Reshaping a nanobody against the stress protein YxiE

The target, putative universal stress protein YxiE from Nitrosotenuis: MWQTGMFKDILVPYDNSPPSQNALKIASDIARSNNATVHLLYVIQEVMLPNYFGRTQLNKTMKEYEKEIYNDLKAQALNLLQEQKQKNEKLGIPTKIGTSYGNTSKQILESIKKNKIDLVVIGTTSRKGLSKIRALGSVARKVSEESPCPVLLVH

The starting binder, a nanobody: QVQLVESGGGLVQAGGSLRLSCAASGSTLRGFHMGWYRQAPGKQRELVAVIFNRDNKFYADSVEGRSTISSDNAKNTVYLQLSSLKPEDTAVYYCNAFRLRLRGRVKREEYWGQGTQVTVSS

Computed backbone of the complex, before any changes:
């Protein structure tokens, strides 16, 4: 119930990078203060195949290989997210996990609508020191421009 | 770094059998998708068989029913058993190790052996 908190459902795109780890820490603190649920999302962008396959795109063999690589990536992503979910839940922070496949910014924006997210916390990197943050990654910029809810960028 | 060394090739009569071995050094094969490929003179390299890191197996149509891929993690080795060999199976056979790792970013790891010649006489 939202009587004492501003946020109910907080989305954290997570890939185990230092920026995404920082984003999760901050989102979890906000979730605790607001009695909110954290939603961890790993977006699998693409499946890469051995270099040999680059020429035969419609081959049945290539599709079966791609399916197995995707399933392997999905399993790795779920393992990463499950570890973070368990840590959060020991701290009393309800946490849900999910994966998706495709363009990262599009999948984040779709998750916001599907899960009725009211805050997105995204880790970003800086090409320069903290005092001169010049470039957002294309994902952070596009989500910030198109999100129907507040977006918090974490450096 | 992983190094892959194939062995077990040679000259064999049609109808015969061979067992190819791919021994890895420098790192364990655990976690890799392991494949056998072949390239006949004047042709493109083609997949023969794959054993995925979860032990699922896939065979090209040209060798299905007469080939078996297997692995021995204790020996860090992958095998390809070929039977009912035909002259069309004449090729250089290559071992491949491939995986994607999620470690902050996706890391691509791919290794190839030097190949072993299989020649099937009619």
């Amino acid at each position: 119930m939202w009587q004492t908190g501003m946020f109910k459902d907080i989305l954290v795109p997570y890939d185990n990078s230092p920026p995404s780890q920082n984003a999760l820490k901050i989102a979890s603190d906000i979730a605790r203060s607001n009695n909110a649920t954290v939603h961890l999302l790993y977006v699998i962008q693409e499946v890469m195949l051995p270099n040999y396959f680059g020429r035969t795109q419609l081959n049945k063999t290539m599709k079966e290989y791609e399916k197995e690589i995707y399933n392997d990536l999905k399993a790795q992503a779920l393992n990463l997210l499950q570890e973070q979910k368990q840590k959060n839940e020991k701290l009393g922070i309800p946490t849900k996990i999910g994966t998706s496949y495709g363009n990262t910014s599009k999948q984040i924006l779709e998750s916001i609508k599907k899960n009725k997210i009211d805050l997105v916390v995204i880790g970003t990197t800086s090409r320069k020191g903290l005092s001169k943050i010049r470039a957002l990654g294309s994902v952070a910029r596009k989500v910030s421009e198109e999100s129907p809810c507040p977006v918090l960028l974490v450096h | 770094q992983v190094q892959l060394v194939e062995s077990g090739g040679g000259l064999v009569q049609a109808g015969g059998s061979l067992r190819l071995s791919c021994a890895a050094s420098g790192s364990t094969l655990r976690g890799f998708h392991m494949g056998w490929y072949r390239q006949a003179p004047g042709k493109q390299r083609e997949l023969v068989a794959v054993i995925f890191n979860r032990d699922n197996k896939f065979y090209a149509d040209s060798v299905e029913g007469r080939s078996t891929i297997s692995s021995d993690n204790a020996k860090n080795t992958v095998y390809l058993q070929l039977s009912s060999l035909k002259p069309e199976d004449t090729a250089v056979y290559y071992c491949n190790a491939f995986r994607l790792r999620l470690r902050g970013r996706v890391k691509r790891e791919e290794y190839w052996g030097q190949g072993t010649q299989v020649t099937v006489s009619s």

The site is a target helix carrying Y65, E68, I69, D72, L73 and Q76, flanked by Y42 and the stretch from V47 to F53. The binder's CDR1 and CDR2 loops meet the helix, where H33 and N53 hydrogen-bond to target D72. CDR3 covers the nonpolar surface alongside.

Every structure and effect here is predicted, and none is measured. Numbering is sequential along each chain rather than by antibody convention. Changed residues belong to the binder, and their contact partners to the target. Each mutant is built on and compared with the template, the best design so far.

The first mutant combines H33I, N96M, L102H and R108M. In the template, H33 bonds to target D72, N96 grazes P50, L102 rests against Y42, L73, Q76 and A77, and R108 hydrogen-bonds to N51 and the L49 backbone. The set is predicted to weaken binding greatly. No reliable pose emerges, though isoleucine clearly cannot supply histidine's hydrogen bond.

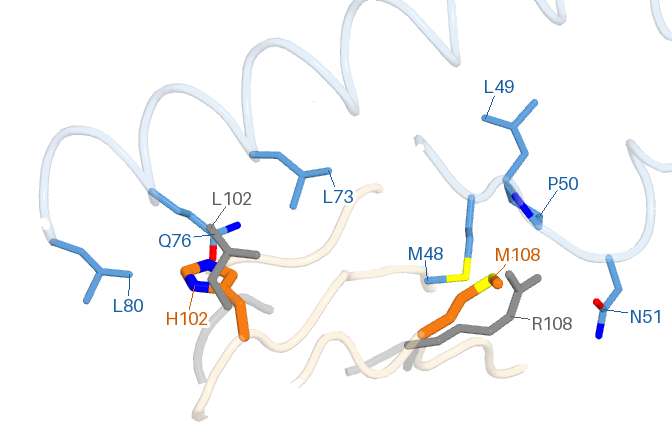
L102H and R108M, laid onto the template's pose near target N51 and L73, with old side chains gray, new ones orange and target residues blue. Each close-up shows one of several predicted models, with close polar atoms joined by dashes; only those that persist from model to model count as bonds in the text.

Next come R101Y, L102I, G104N and R108N. R101 and G104 only brush target Q76 and D15, while L102 lies against Y42 and R108 bonds to N51. The predicted effect is strongly negative. The binder shifts, I102 keeps most of leucine's contacts, and neither asparagine finds a steady partner, so CDR3 may be less well anchored.

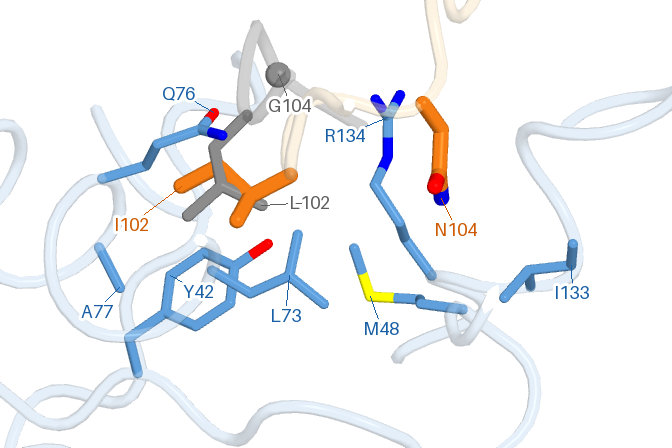
L102I and G104N, with target Y42, L73 and Q76.

F52W, F58I, V106L and R108K each preserve side-chain character. F52 sits on target Y65 and E68, F58 on T61 and E64, and V106 on M48, while R108 bonds to L49 and N51. Together they are predicted to impair binding. W52 keeps its partners, I58 meets Y65 and K108 meets M48, but the pose moves and both bonds to D72 disappear. Even similar side chains can apparently upset the fit.

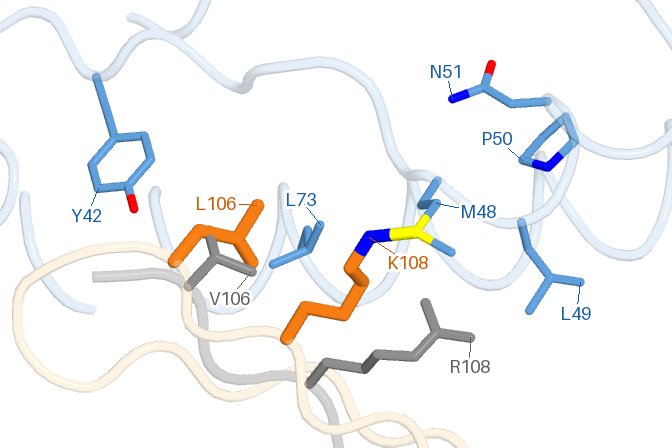
R108K and V106L, with target Y42, M48 and N51.

N53Y and N56E replace hydrogen-bond partners of target D72 and E68. They come with L102N, beside target Y42, and F98I, where phenylalanine spans M48, L49, P50, Y65 and I69. This mutant is predicted to destabilize the complex severely. Its pose is uncertain, but placing glutamate near the acidic E68 is a plausible cost.

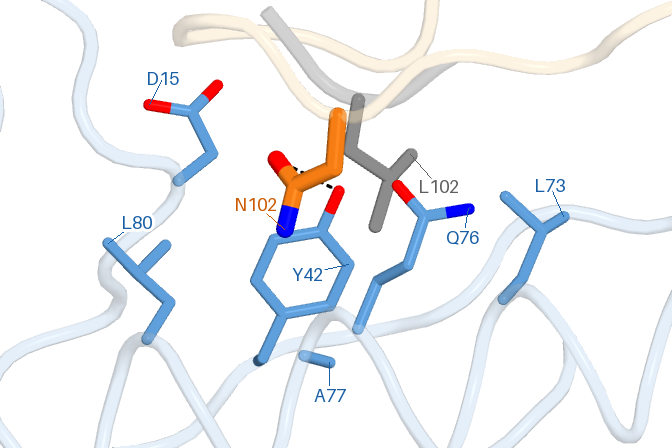
L102N, with target Y42, L73 and A77.

F52I, N53W, L100Y and E110R reach across the site. F52 touches target Y65, N53 bonds to D72, L100 nestles against M48, I69 and L73, and E110 bonds to N51. The changes are predicted to weaken binding sharply. No dependable pose shows why, although the new aromatic rings may be hard to accommodate.

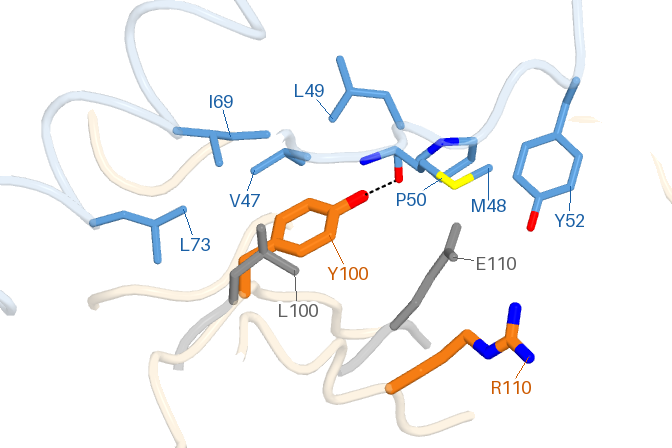
L100Y and E110R, with target P50, I69 and L73.

Another mutant carries F52Y, F98E, L102I and R108Q. Both phenylalanines contact target Y65, L102 contacts Y42, and R108 bonds to N51. The predicted effect is large and negative. In a displaced pose, E98 lies against P50, and binder H33 and N56 lose their bonds to D72 and E68. A charge on this nonpolar patch is probably unfavorable, since it must shed water without gaining a partner.

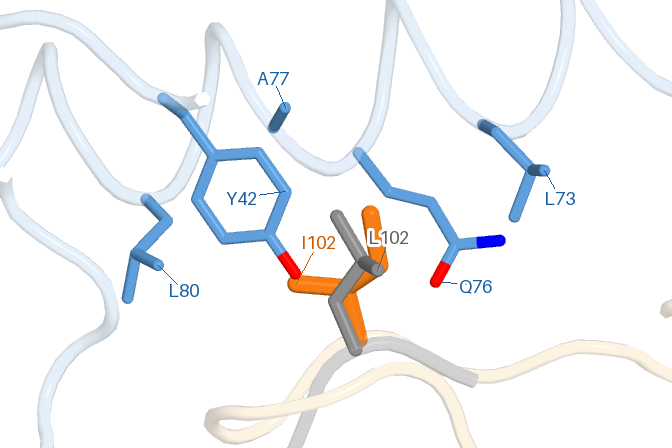
L102I, with target Y42, L73, Q76 and A77.

R54K alters the residue that forms a salt bridge with target E68, while F58M, F98M and L102E alter those covering T61, P50 and Y42, respectively. The combination is predicted to impair binding heavily. K54 has no stable partner, E102 leaves leucine's patch, and the shifted binder loses its D72 bonds. Glutamate likely suits that largely hydrophobic patch poorly.

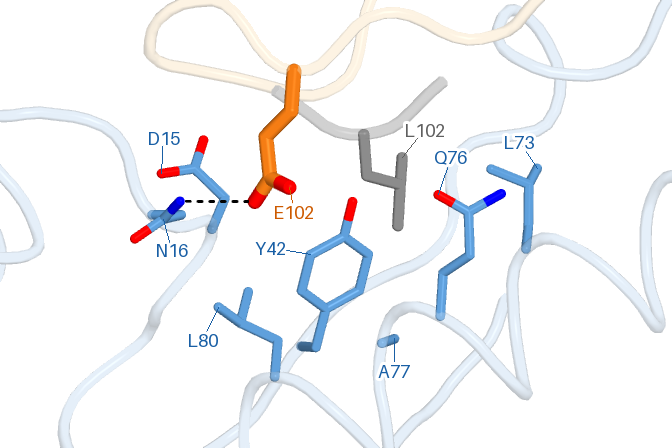
L102E, with target N16, Y42 and L73.

Consider V50I, N56Y, L100P and G104R. V50 touches target Y65, N56 bonds to E68, L100 covers M48, I69 and L73, and G104 skims D15. These changes are predicted to destabilize the complex. I50 gains contact with target F53, but Y56 lacks the E68 bond, P100 misses M48, and binder N53 releases D72 as the pose moves. The added packing seems not to repay those losses.

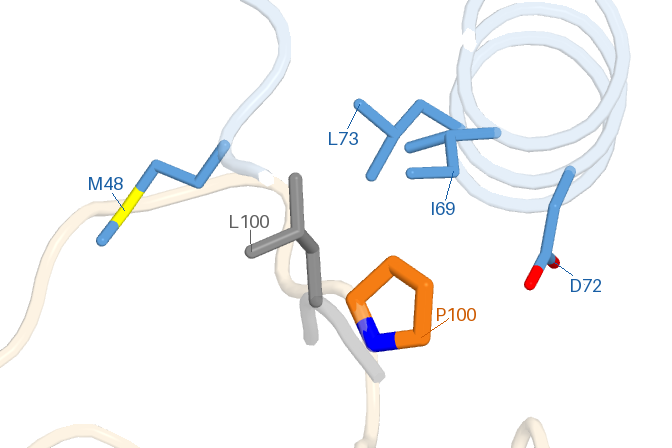
L100P, with target M48, I69 and L73.

F52E, F58L, F98S and L100Y change residues that rest on target E68, E64, P50 and L73, respectively. The mutant is predicted to weaken binding greatly. The binder moves, and although Y100 reaches V47, S98 holds nothing steadily and E52 lies close to E68. Repulsion between those two acids probably contributes.

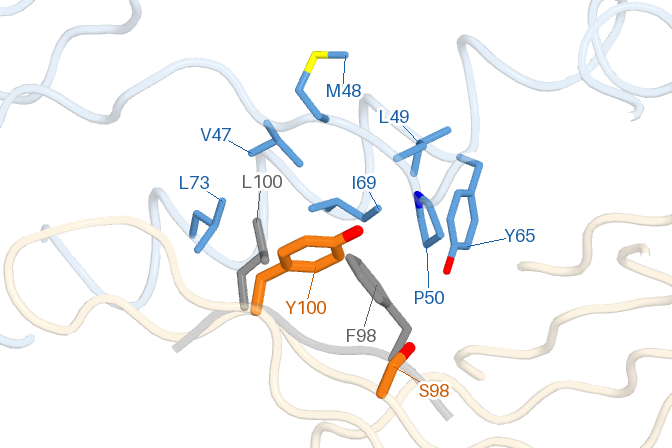
L100Y and F98S, with target V47, Y65 and I69.

With N56H, N96F, F98M and R101S, the contacts involved are N56's bond to target E68, F98's broad packing, and light touches from N96 on P50 and R101 on Q76. The predicted effect is strongly negative. H56 keeps the bond and F96 reaches target F53, while M98 only grazes the helix and binder F58 loses E64. These contacts do not readily explain so large a drop.

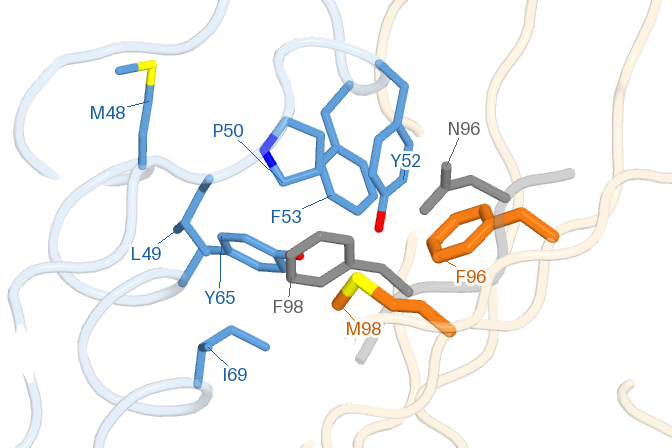
F98M and N96F, with target P50, F53 and Y65.

F52Y, R101N, L102Y and R108A follow. F52 lies on target Y65, R101 brushes Q76, L102 sits against Y42 and L73, and R108 bonds to N51. The set is predicted to destabilize the complex severely. Tyrosine could be too bulky at 102, but without a trustworthy pose that remains a guess.

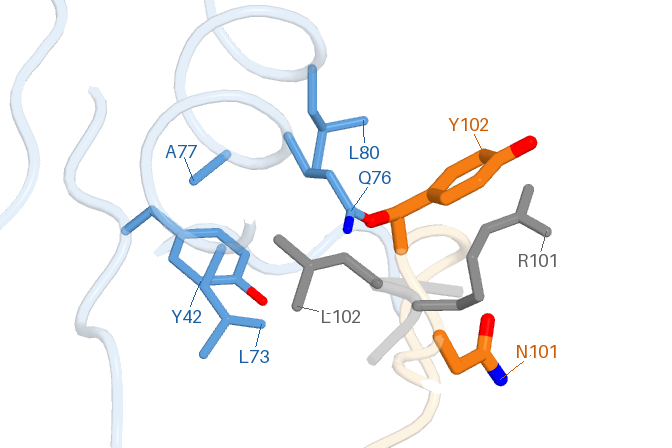
L102Y and R101N, with target Y42, L73 and Q76.

R54K, F58R, R108Y and E110L redistribute charge. R54 pairs with target E68, F58 covers T61 and E64, and both R108 and E110 bond to N51. This mutant is predicted to impair binding greatly. R58 gains a salt bridge with E64, and Y108 and L110 settle against P50, but K54 disengages and the N51 bonds vanish. An attractive new salt bridge need not outweigh losses elsewhere.

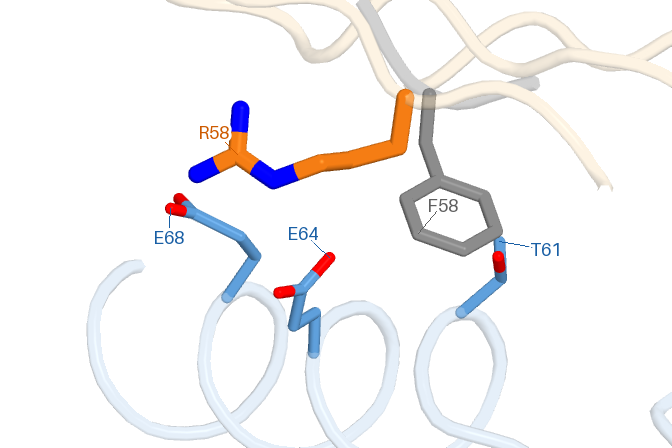
F58R, with target T61, E64 and E68.

Now take F52L, N56L, F58L and L102Q. F52 and N56 meet target E68, F58 meets E64, and L102 adds a backbone bond with Q76 to its packing. The changes are predicted to weaken binding sharply. In the altered pose, L52 and L58 touch Y65, L56 cannot bond to E68, and Q102 retains only Y42. Binder N53 also loses D72, so missing hydrogen bonds are a likely cost.

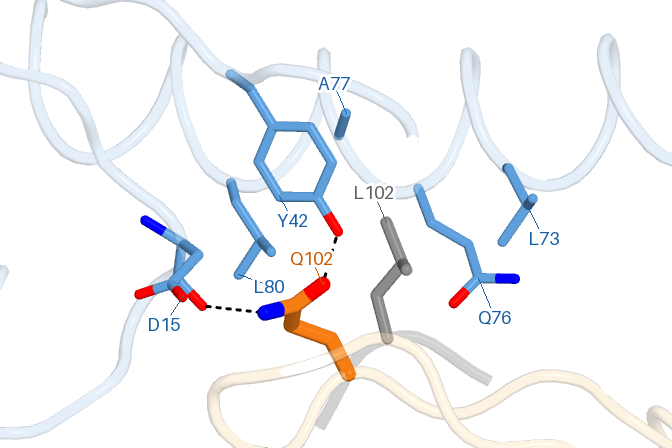
L102Q, with target Y42, L73 and Q76.

N56P, F98I, L100S and V106I replace a partner of target E68 and the residues clustered on M48. The predicted effect is heavily negative. No pose can be assigned with confidence. Proline may distort CDR2, and serine offers little to the nonpolar surface that L100 covers.

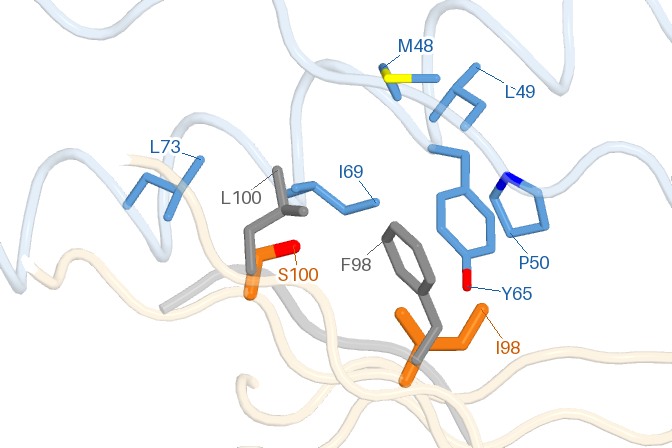
L100S and F98I, with target M48, I69 and L73.

V50F, F52W and L100F enlarge residues lying on target Y65 or I69, while E110S shortens a partner of P50 and N51. Together they are predicted to destabilize the complex greatly. F50 adds target F53 and F100 adds V47 and L49, but S110 loses contact and both D72 bonds break. The extra bulk may lever the binder out of position.

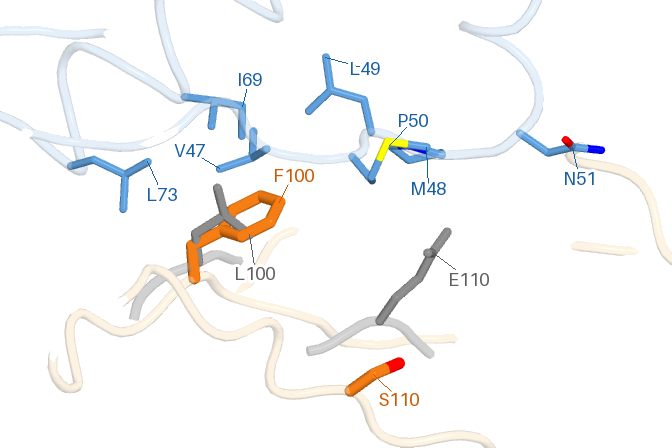
L100F and E110S, with target V47, L49 and N51.

F58L, F98V, R101L and R108I all introduce aliphatic side chains. F58 covers target T61 and E64, F98 spans the patch around P50 and Y65, R101 brushes Q76, and R108 bonds to L49 and N51. The mutant is predicted to improve binding, and it becomes the template. L58 adds Y65, I108 rests on V47, and binder L47 gains a backbone bond to Q57, while V98 and L101 make only glancing contact. Better nonpolar fit may be responsible, though no change is isolated. In this setting, neither the ring at 98 nor arginine's bonds at 108 appear essential.

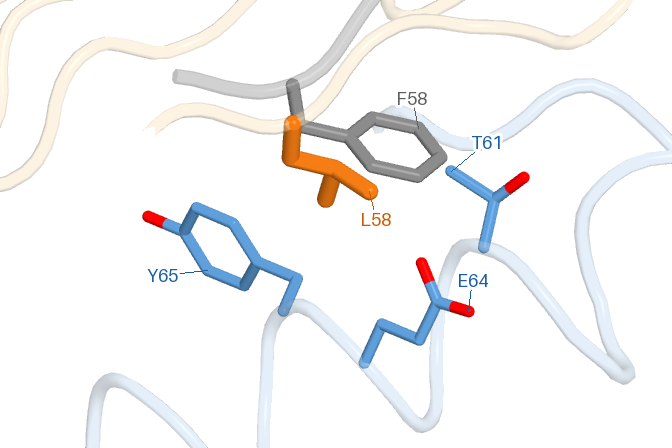
F58L, with target T61, E64 and Y65.

This template receives R54L, L100W, L102A and E110Q. R54 now merely skims target N71 and A75, L100 covers I69 and L73, L102 covers Y42, Q76 and A77, and E110 touches P50. The set is predicted to impair binding severely. W100 reaches target F53, but A102 loses A77, Q110 leaves P50, and the binder's framework loses contacts with target Y52 and F53. Tryptophan may be displacing that stretch of the target.

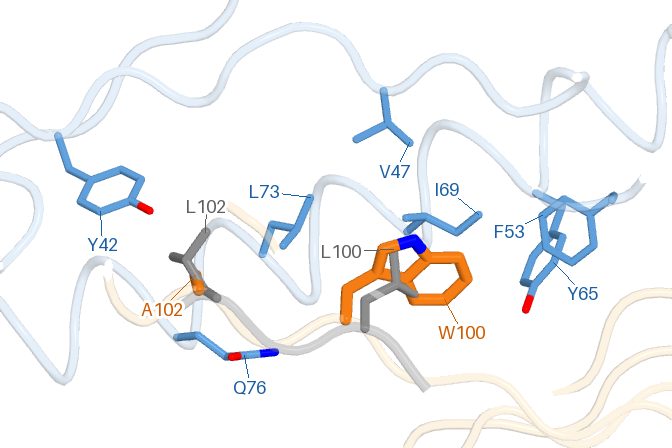
L100W and L102A, with target Y42, F53 and L73.

V98L, L101R, L102V and R105G all fall in CDR3. V98, L101 and R105 lightly touch target Y65, Q76 and Q45, respectively, while L102 lies against Y42, Q76 and A77. These changes are predicted to strengthen binding and are kept. L98 meets P50, V102 touches L73 and makes a backbone bond to Y42, and G105 makes one to D15. Binder R54 and R103 form salt bridges with E68 and E83. Glycine's flexibility and valine's compactness may let the loop settle closer, though their contributions cannot be separated from the rest.

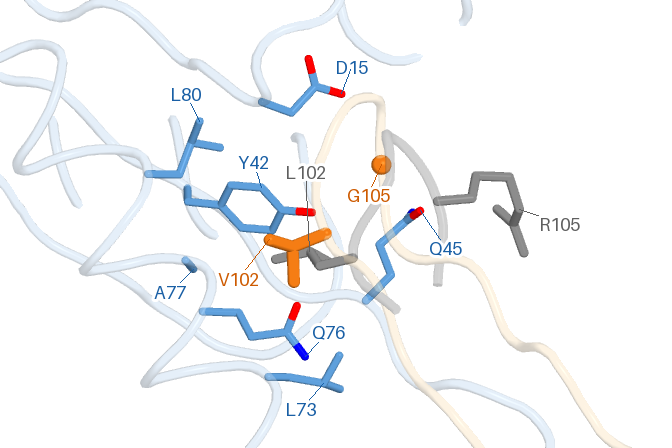
L102V and R105G, with target D15, Y42 and L73.

That mutant is the best design overall. It differs from the start by F58L, F98L, L102V, R105G and R108I, which together are predicted to strengthen binding greatly.

Its sequence: QVQLVESGGGLVQAGGSLRLSCAASGSTLRGFHMGWYRQAPGKQRELVAVIFNRDNKLYADSVEGRSTISSDNAKNTVYLQLSSLKPEDTAVYYCNALRLRVRGGVKIEEYWGQGTQVTVSS

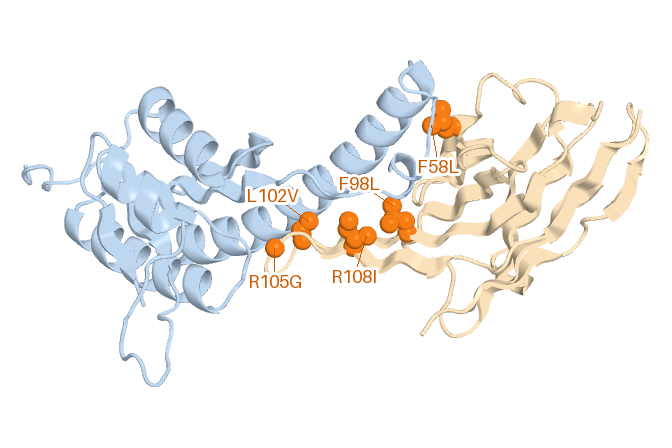
The final complex, with the target pale blue, the binder pale orange and side chains that differ from the start as orange spheres.

Against this target, the predictions favor polar partners for the helix's acids: binder H33 and N53 for target D72, and R54 and N56 for E68. Every mutant seen to lose a D72 bond is predicted to weaken binding. Nearby they favor moderately sized nonpolar side chains, with binder V50, F52 and L58 around target Y65, L98 and the side chain of E110 against P50, L100 on I69 and L73, V102 on Y42, and V106 and I108 on V47. At the CDR3 tip, the favored design uses G104 and G105 for backbone bonds to target D15, and R103 to pair with E83.

The predictions argue against acids at binder positions 52, 56, 98 and 102, polar replacements at 102, and aromatic rings at 100. Because the changes always come in groups, these are tendencies: F58L appears in poorly rated mutants as well as in the best design. What the predictions favor overall is closer nonpolar packing that leaves the hydrogen bonds to the helix in place.